User: I have an antibody Fv designed against an archaeal S-adenosylmethionine decarboxylase proenzyme.

Target sequence: MGIHIIAEFRGVDPSKISRVEVLRPILDSIVAKSGLHVVSSSFHQFQPYGVSAIYLLSESHFSVHTWPEYRYMALDIFTCGDDEPALKAFQLLLEEFKPEAVEKRIIRRDIFVGEN

Starting design: VH: EVKLHQSGAELVNPGASVKISCKAPGYNFTGSLTEWVKQRPGHGLEWIGEILPYSGATNYNEKFKDKATFTADTSSNTAYMQLSSLTSDDSAVYYCAKKGFLYWGQGTTVTVSS VL: DIELTQSPSSMYASLGERVTITCKASQDIFNLLNWFQQKPGKSPKTLIYHADKLKDGVPSRFSGSGSGQDYSLIISSLEFEDMGIYYCLQYSDSLKTFGGGTKLELK

In silico complex, binder last:
């Protein structure tokens, strides 16, 4: 069915996550390199800084919310089908943003829920 | 290279408290996590927890949540770890580290007398 | 908790020898792994961060590799100053954990 990656990146460089004009090219490159197929995207600039971004994918979504004042990013990658593009995107995000601390949950989403 | 300077060795009585300091250069002190690590002879390295000096936000290893308390003073670029209710098991070398463990302090030896 | 199992726990090696130390995680840690060297009486010194990135100033004979659960530190040609204890650390979860260490001694 699908993989859902929910992650917290802490201790990231605030200059990379403050403004849409900086963050959008970075995320566009990561999405392209990962093999995720983008239908559309939307970015919102908060004042004085901070970004919310969402990519509509052929088979789900990828979203990012940033709080540069806390050096923090919230990430959500959900794909149906092959797991590899989501895992690759996650790996590329780690390479790019080099967080000092990471918390994550990786969830399998299925029609059938195991009883054990 | 970034140099982290820790406070000097401590010899303390059981039941007492001790406060270890970790002074960092000014650049990026407030925005970089300060990590705290314990090393007992023969027990390797053990992560105690971390603090983000900018916000004061902390994350403790559950094993140490009732033992260690982190604070930070951004005006002096100094992070602190207080160890309370000391026992012989707390005798160890304590390290601070910053920027994802890229930089380490020289260590602070705490000896709890028997 | 994510356990890191280092192998071997200790070893002897000769000057010029290629040395490999391994670190196995109990689950995928997404290359969020660092390698440290500690000499007697000294603080740990970072060699490798993010599984395979050499810290500035560390000799190029050191390298890191691996993915998923399996990671290695490699010394391409052992030198006298490389003796000490080597530790891995994972930071892929809110609780950070160290491996048990590998003591490297000159034969």

How does it sit?

Model: All structures and binding changes here are computed predictions, not lab measurements. Numbering is sequential along each chain.

Light Phe30, Leu32 and His50 rest on a target helix around Leu94, and light Lys53 forms a salt bridge with target Glu95. Light CDR3 follows the target strand from Glu100 to Lys104. Heavy Ser32 and Leu33 hydrogen-bond to target Glu100, while heavy Tyr54 lies against the target's Glu69–Tyr70 loop. This design is the first baseline.

User: How does predicted affinity change with heavy Y54N and light Y91S?

Model: It falls sharply, and the baseline stays. Heavy Tyr54 in CDR2 covers target Glu69 and Tyr70, while light Tyr91 in CDR3 grazes target Pro99, Glu100 and Val102. Swapping both rings for small polar groups leaves no reliable pose, and either swap could be responsible.

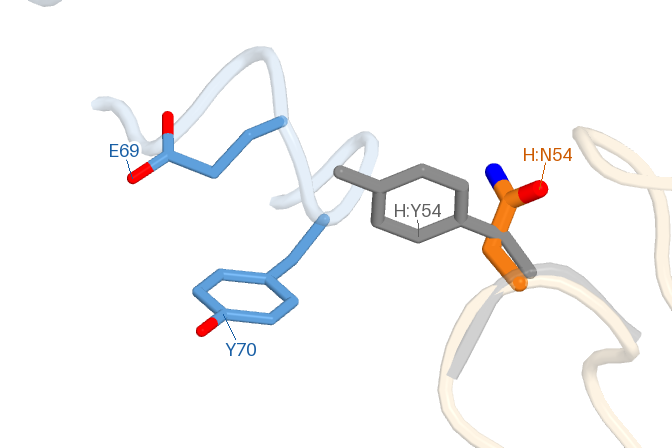
Heavy Y54N overlaid on the baseline pose by target Glu69 and Tyr70, with the old side chain gray, the new orange and target residues blue. These views use one predicted model apiece and draw its polar contacts as dashes; a bond that most other predictions lack is treated as absent in the text.

User: With heavy S55T and light S94R, is binding tightened or loosened?

Model: Tightened, the prediction says, and both mutations enter the baseline. Heavy Ser55 in CDR2 only brushes target Tyr70, whereas threonine, with its extra methyl, packs against it. Light Arg94 in CDR3 rests on target Glu103 as serine did, with complementary charge but no salt bridge. Light Phe30 loses touch with target Leu87. Neither mutation can take sole credit.

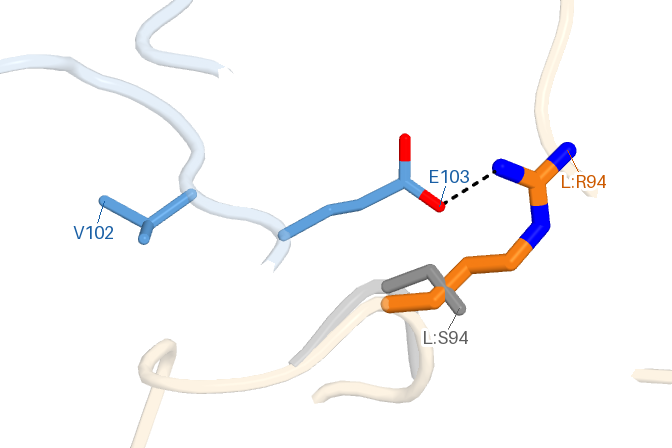
Light S94R beside target Val102 and Glu103.

User: Do heavy G31A and light Y91H reduce affinity?

Model: Yes, predicted affinity drops steeply, so neither is kept. Heavy Gly31 in CDR1 makes a backbone hydrogen bond to target Arg71. Alanine might restrict that backbone, and histidine might fill light Tyr91's space poorly, but no dependable pose emerges to show either.

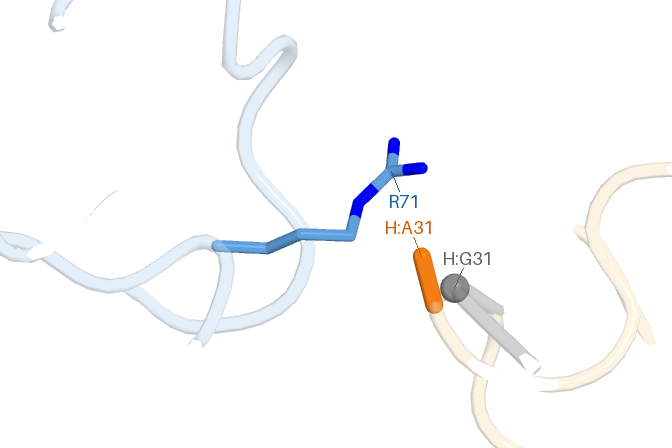
Heavy G31A overlaid on the baseline pose near target Arg71.

User: Can heavy N59H be regarded as beneficial?

Model: No, it is predicted to be strongly detrimental and is dropped. Neither residue at this CDR2 position touches the target consistently. Yet the pose shifts: heavy Leu33 stops packing on target Glu100, light His50 stops packing on target Glu95, and light Lys96 loses its bond to target Glu100's backbone. The effect is presumably indirect.

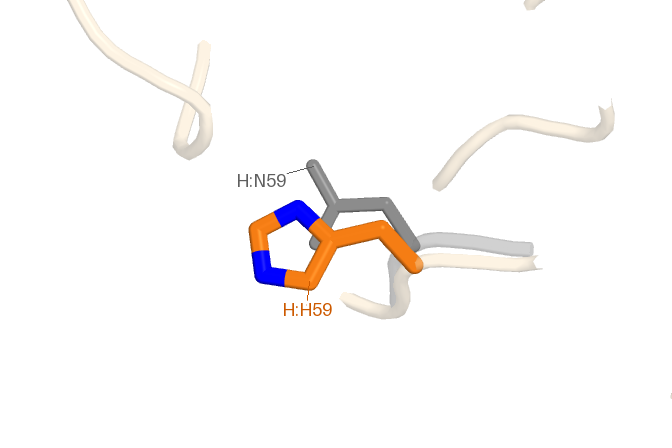
Heavy N59H, with the old binder overlaid on the new pose and no target residue close enough to draw.

User: After light Y91V and R94Y, does binding go down?

Model: Yes, predicted binding goes far down, and the baseline stands. Valine removes the ring at light 91, and tyrosine removes the positive charge beside target Glu103. The mutant has no trustworthy pose, so the cause is unresolved.

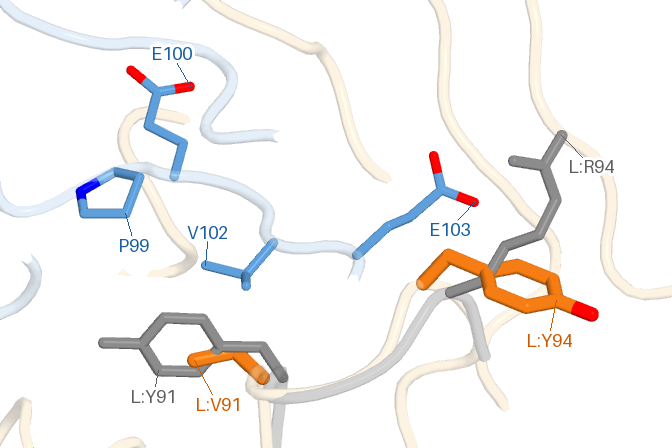
Light R94Y and Y91V overlaid on the baseline pose by target Pro99, Glu100, Val102 and Glu103.

User: Describe the effect of heavy A57K with light L32Y.

Model: Predicted affinity plunges, and both are discarded. Heavy Ala57 in CDR2 has no stable target contact, while light Leu32 in CDR1 fits against hydrophobic target Leu94 and Val102. Tyrosine may be too bulky there, but without a credible pose the lysine cannot be cleared.

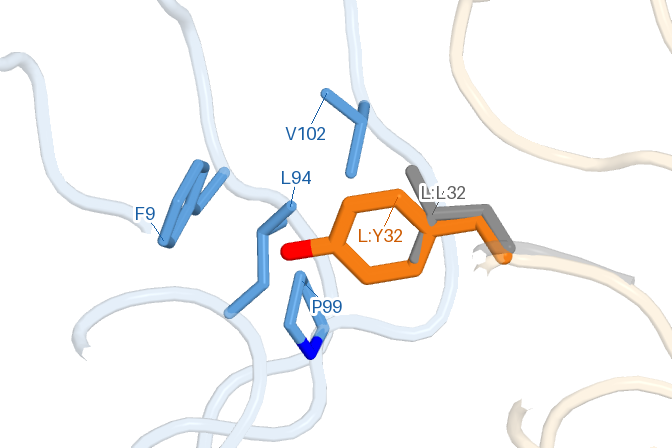
Light L32Y overlaid on the baseline pose by target Phe9, Leu94, Pro99 and Val102.

User: Does heavy S32D tighten or loosen binding?

Model: It loosens predicted binding, so serine stays. Heavy Ser32 in CDR1 hydrogen-bonds to target Glu100. Aspartate gains a salt bridge with target Arg71 but puts its negative charge beside that glutamate, and heavy Leu33's packing there is lost. Repulsion and lost contact probably outweigh the bridge.

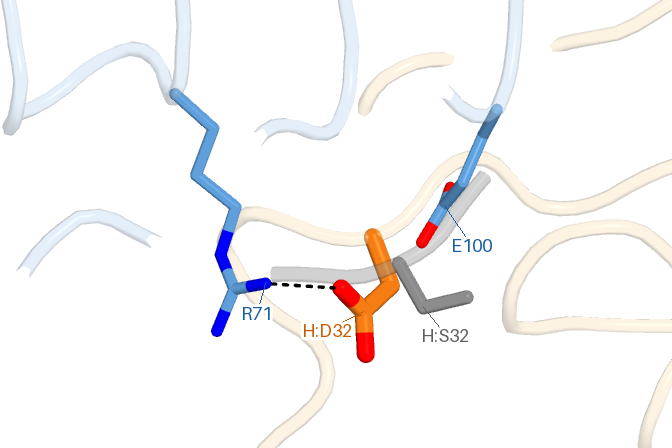
Heavy S32D with target Arg71 and Glu100.

User: Is affinity reduced by heavy Y54R and light Y91M?

Model: Yes, greatly in the prediction, and the baseline is unchanged. The antibody takes a different pose, with heavy Arg54 forming a salt bridge to target Glu59 and light Met91 touching target Glu84. These contacts replace those of the two tyrosines rather than strengthening the original site.

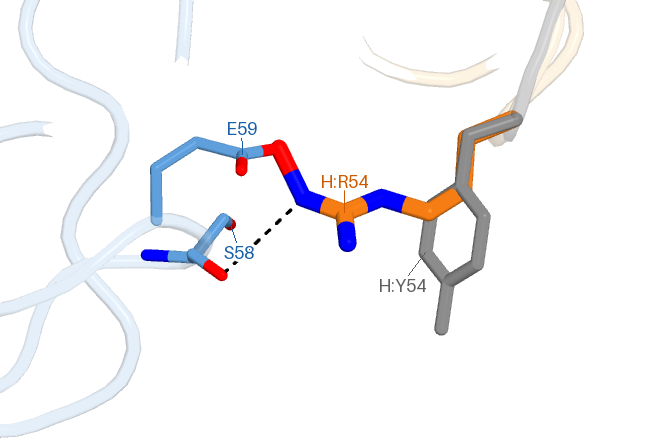
Heavy Y54R near target Ser58 and Glu59, with the old binder overlaid on the new pose.

User: Does light F30V help engage the target?

Model: No, it is predicted to hurt badly, so phenylalanine remains. Light Phe30 in CDR1 spans target Phe90, Leu94, Lys104 and Ile106. Valine keeps the backbone bond to target Gln91 but no longer reaches Leu94 or Ile106. Light Asp28 and Asn31 gain contacts, while light Lys96 loses its bond to target Glu100. This patch, between helix and strand, seems to need a large hydrophobic group.

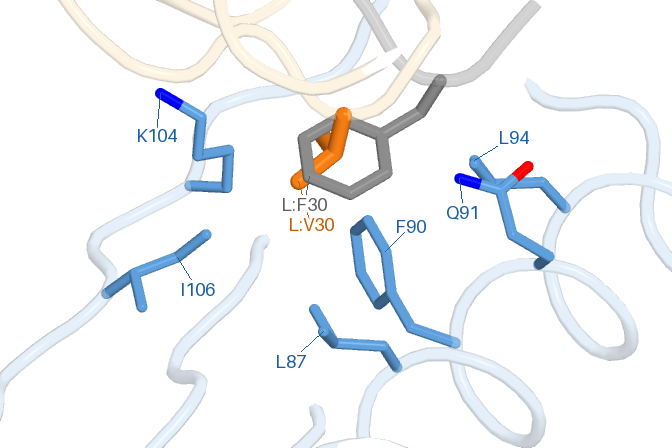
Light F30V among target Leu87, Phe90, Gln91, Leu94, Lys104 and Ile106.

User: Does binding drop after light F30H and S92V?

Model: Yes, modelled binding drops heavily, and neither carries forward. Histidine brings a more polar ring to that hydrophobic patch, and branched valine could disturb light Ser92's backbone hydrogen bond to target Lys104. With no convincing pose, both ideas are conjecture.

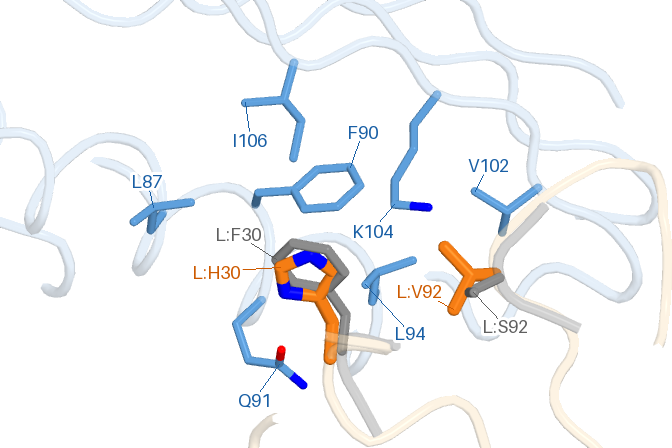
Light F30H and S92V overlaid on the baseline pose by target Leu87, Phe90, Gln91, Leu94, Val102, Lys104 and Ile106.

User: What happens to affinity with heavy T55I and light R94D?

Model: Predicted affinity falls a long way, and the baseline holds. Isoleucine adds bulk where heavy Thr55 meets target Tyr70, and aspartate puts an acid next to target Glu103. Repulsion is plausible, but the pose is too uncertain to separate the two.

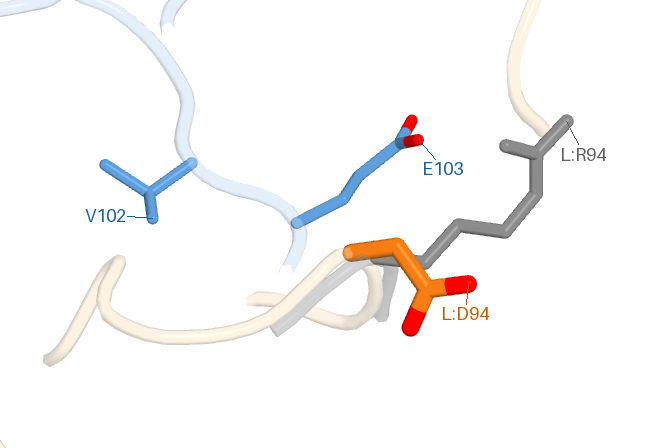
Light R94D near target Val102 and Glu103.

User: With heavy Y54I, is binding tighter or looser?

Model: Tighter, by the prediction, and this becomes the baseline. Isoleucine still packs against target Tyr70 but gives up tyrosine's contact with target Glu69. A compact hydrophobe may fit this loop better, even though heavy Lys99 now sits near the like-charged target Arg71.

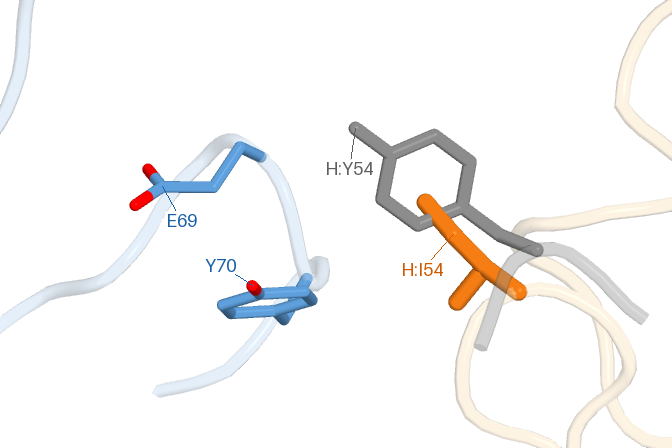
Heavy Y54I beside target Glu69 and Tyr70.

User: Do heavy S32R and light R94K lower affinity?

Model: Yes, predicted affinity is much lower, so both are set aside. Arginine replaces heavy Ser32's small hydrogen-bonding group and might crowd or repel target Arg71. Lysine retains the charge of light Arg94, which in this baseline only skims target Val102 and Glu103. No firm pose is available to assign blame.

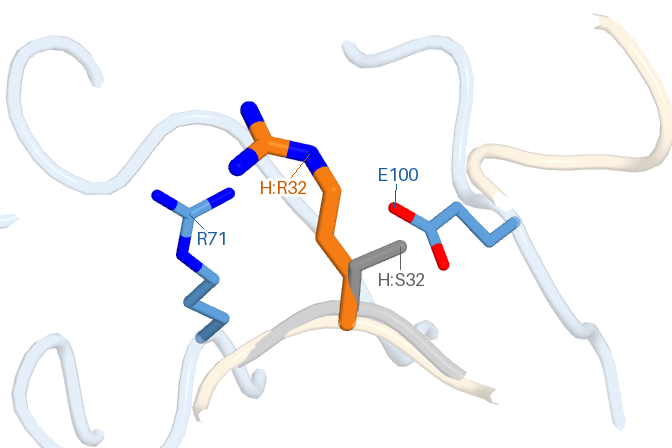
Heavy S32R overlaid on the baseline pose near target Arg71 and Glu100.

User: Are heavy L33I and L52F beneficial?

Model: Yes, they are predicted to help, and both join the baseline. Heavy Ile33 in CDR1 preserves leucine's backbone bond to target Glu100 and its packing on Glu100 and Ala101. Heavy Leu52 in CDR2 hardly reaches target Tyr70, whereas phenylalanine lies against target Arg10, Gly11 and Arg71. Heavy Gly31 also regains a backbone bond to target Arg71. Aromatic rings pair well with arginines, which may explain the gain, though neither mutation is tested alone.

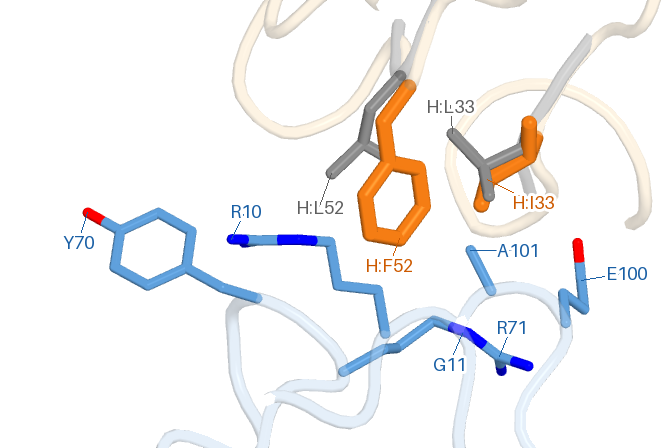
Heavy L33I and L52F with target Arg10, Gly11, Tyr70, Arg71, Glu100 and Ala101.

User: After heavy G100Y and light S92P, does binding weaken?

Model: Yes, it is predicted to weaken severely, and the baseline is retained. Heavy Gly100 in CDR3 just touches target Glu100, perhaps leaving no room for a ring. Proline constrains the light 92 backbone, which bonds to target Lys104. The mutant finds no settled pose, so either could matter.

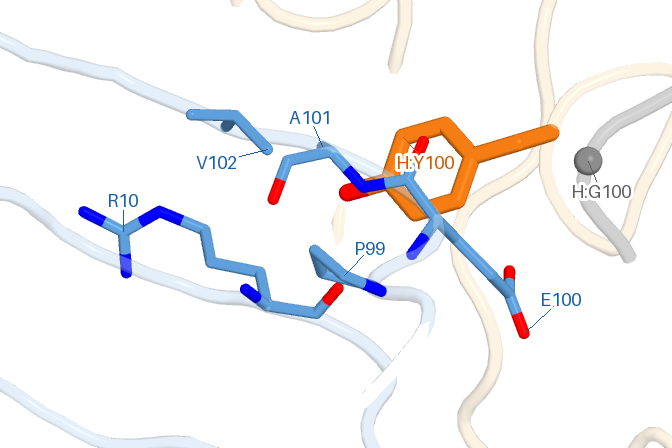
Heavy G100Y overlaid on the baseline pose by target Arg10, Pro99, Glu100, Ala101 and Val102.

User: How does heavy E50R change affinity?

Model: Predicted affinity falls drastically, so glutamate stays. Heavy Glu50 in CDR2 makes only glancing contact with target Ala101, yet arginine leaves no reliable pose. That contact does not explain the loss; the longer, oppositely charged side chain may disrupt the antibody's own loops.

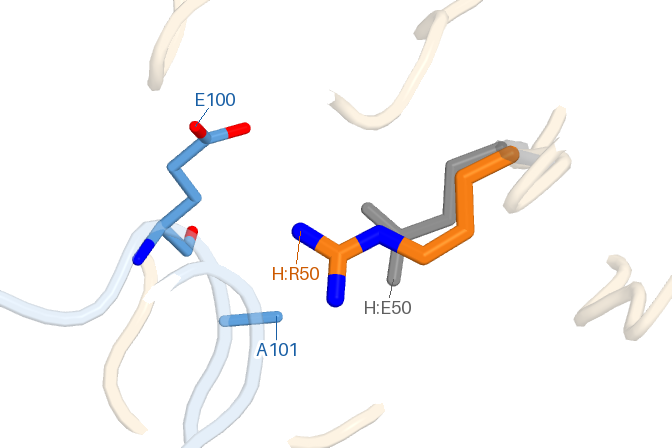
Heavy E50R overlaid on the baseline pose near target Glu100 and Ala101.

User: Which design is best overall, and what does this target want?

Model: The best carries heavy L33I, L52F, Y54I and S55T with light S94R. Its interface is confidently modelled, and its predicted binding is far better than the start's.

Final design: VH: EVKLHQSGAELVNPGASVKISCKAPGYNFTGSITEWVKQRPGHGLEWIGEIFPITGATNYNEKFKDKATFTADTSSNTAYMQLSSLTSDDSAVYYCAKKGFLYWGQGTTVTVSS VL: DIELTQSPSSMYASLGERVTITCKASQDIFNLLNWFQQKPGKSPKTLIYHADKLKDGVPSRFSGSGSGQDYSLIISSLEFEDMGIYYCLQYSDRLKTFGGGTKLELK

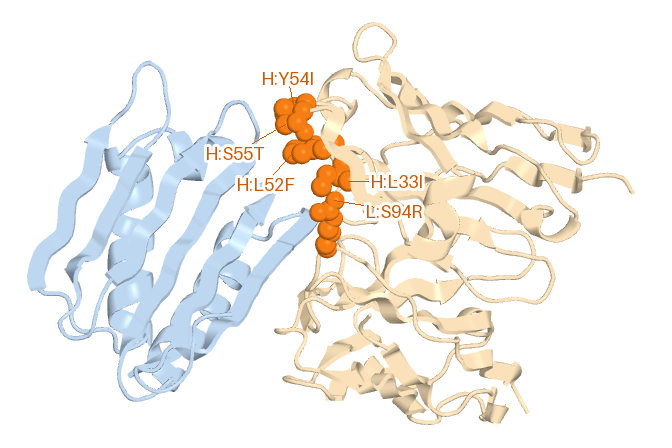
The whole final complex, with the target pale blue, the binder pale orange and side chains that differ from the start as orange spheres.

The predictions favor hydrophobic cover around target Phe90, Leu94, Val102 and Ile106, with a large ring at light 30 and leucine at light 32. Polar partners border that patch: light His50 and Lys53 meet target Glu95, light Ser92 and Asp93 meet target Lys104, and light Arg94 rests on target Glu103.

Target Glu100 is held by heavy Ser32, heavy Ile33 and light Lys96, and a small neutral hydrogen-bonding group seems best at heavy 32. The predictions also favor compact branched residues at heavy 54 and 55 against target Tyr70, and an aromatic at heavy 52 against target Arg10 and Arg71.

They disfavor shrinking light Phe30, placing an acid beside target Glu100, and putting arginine at heavy 50 or histidine at heavy 59, despite those positions' scant contact. Light Tyr91 is also safer left alone, since every mutant replacing it fares much worse, though always alongside another mutation.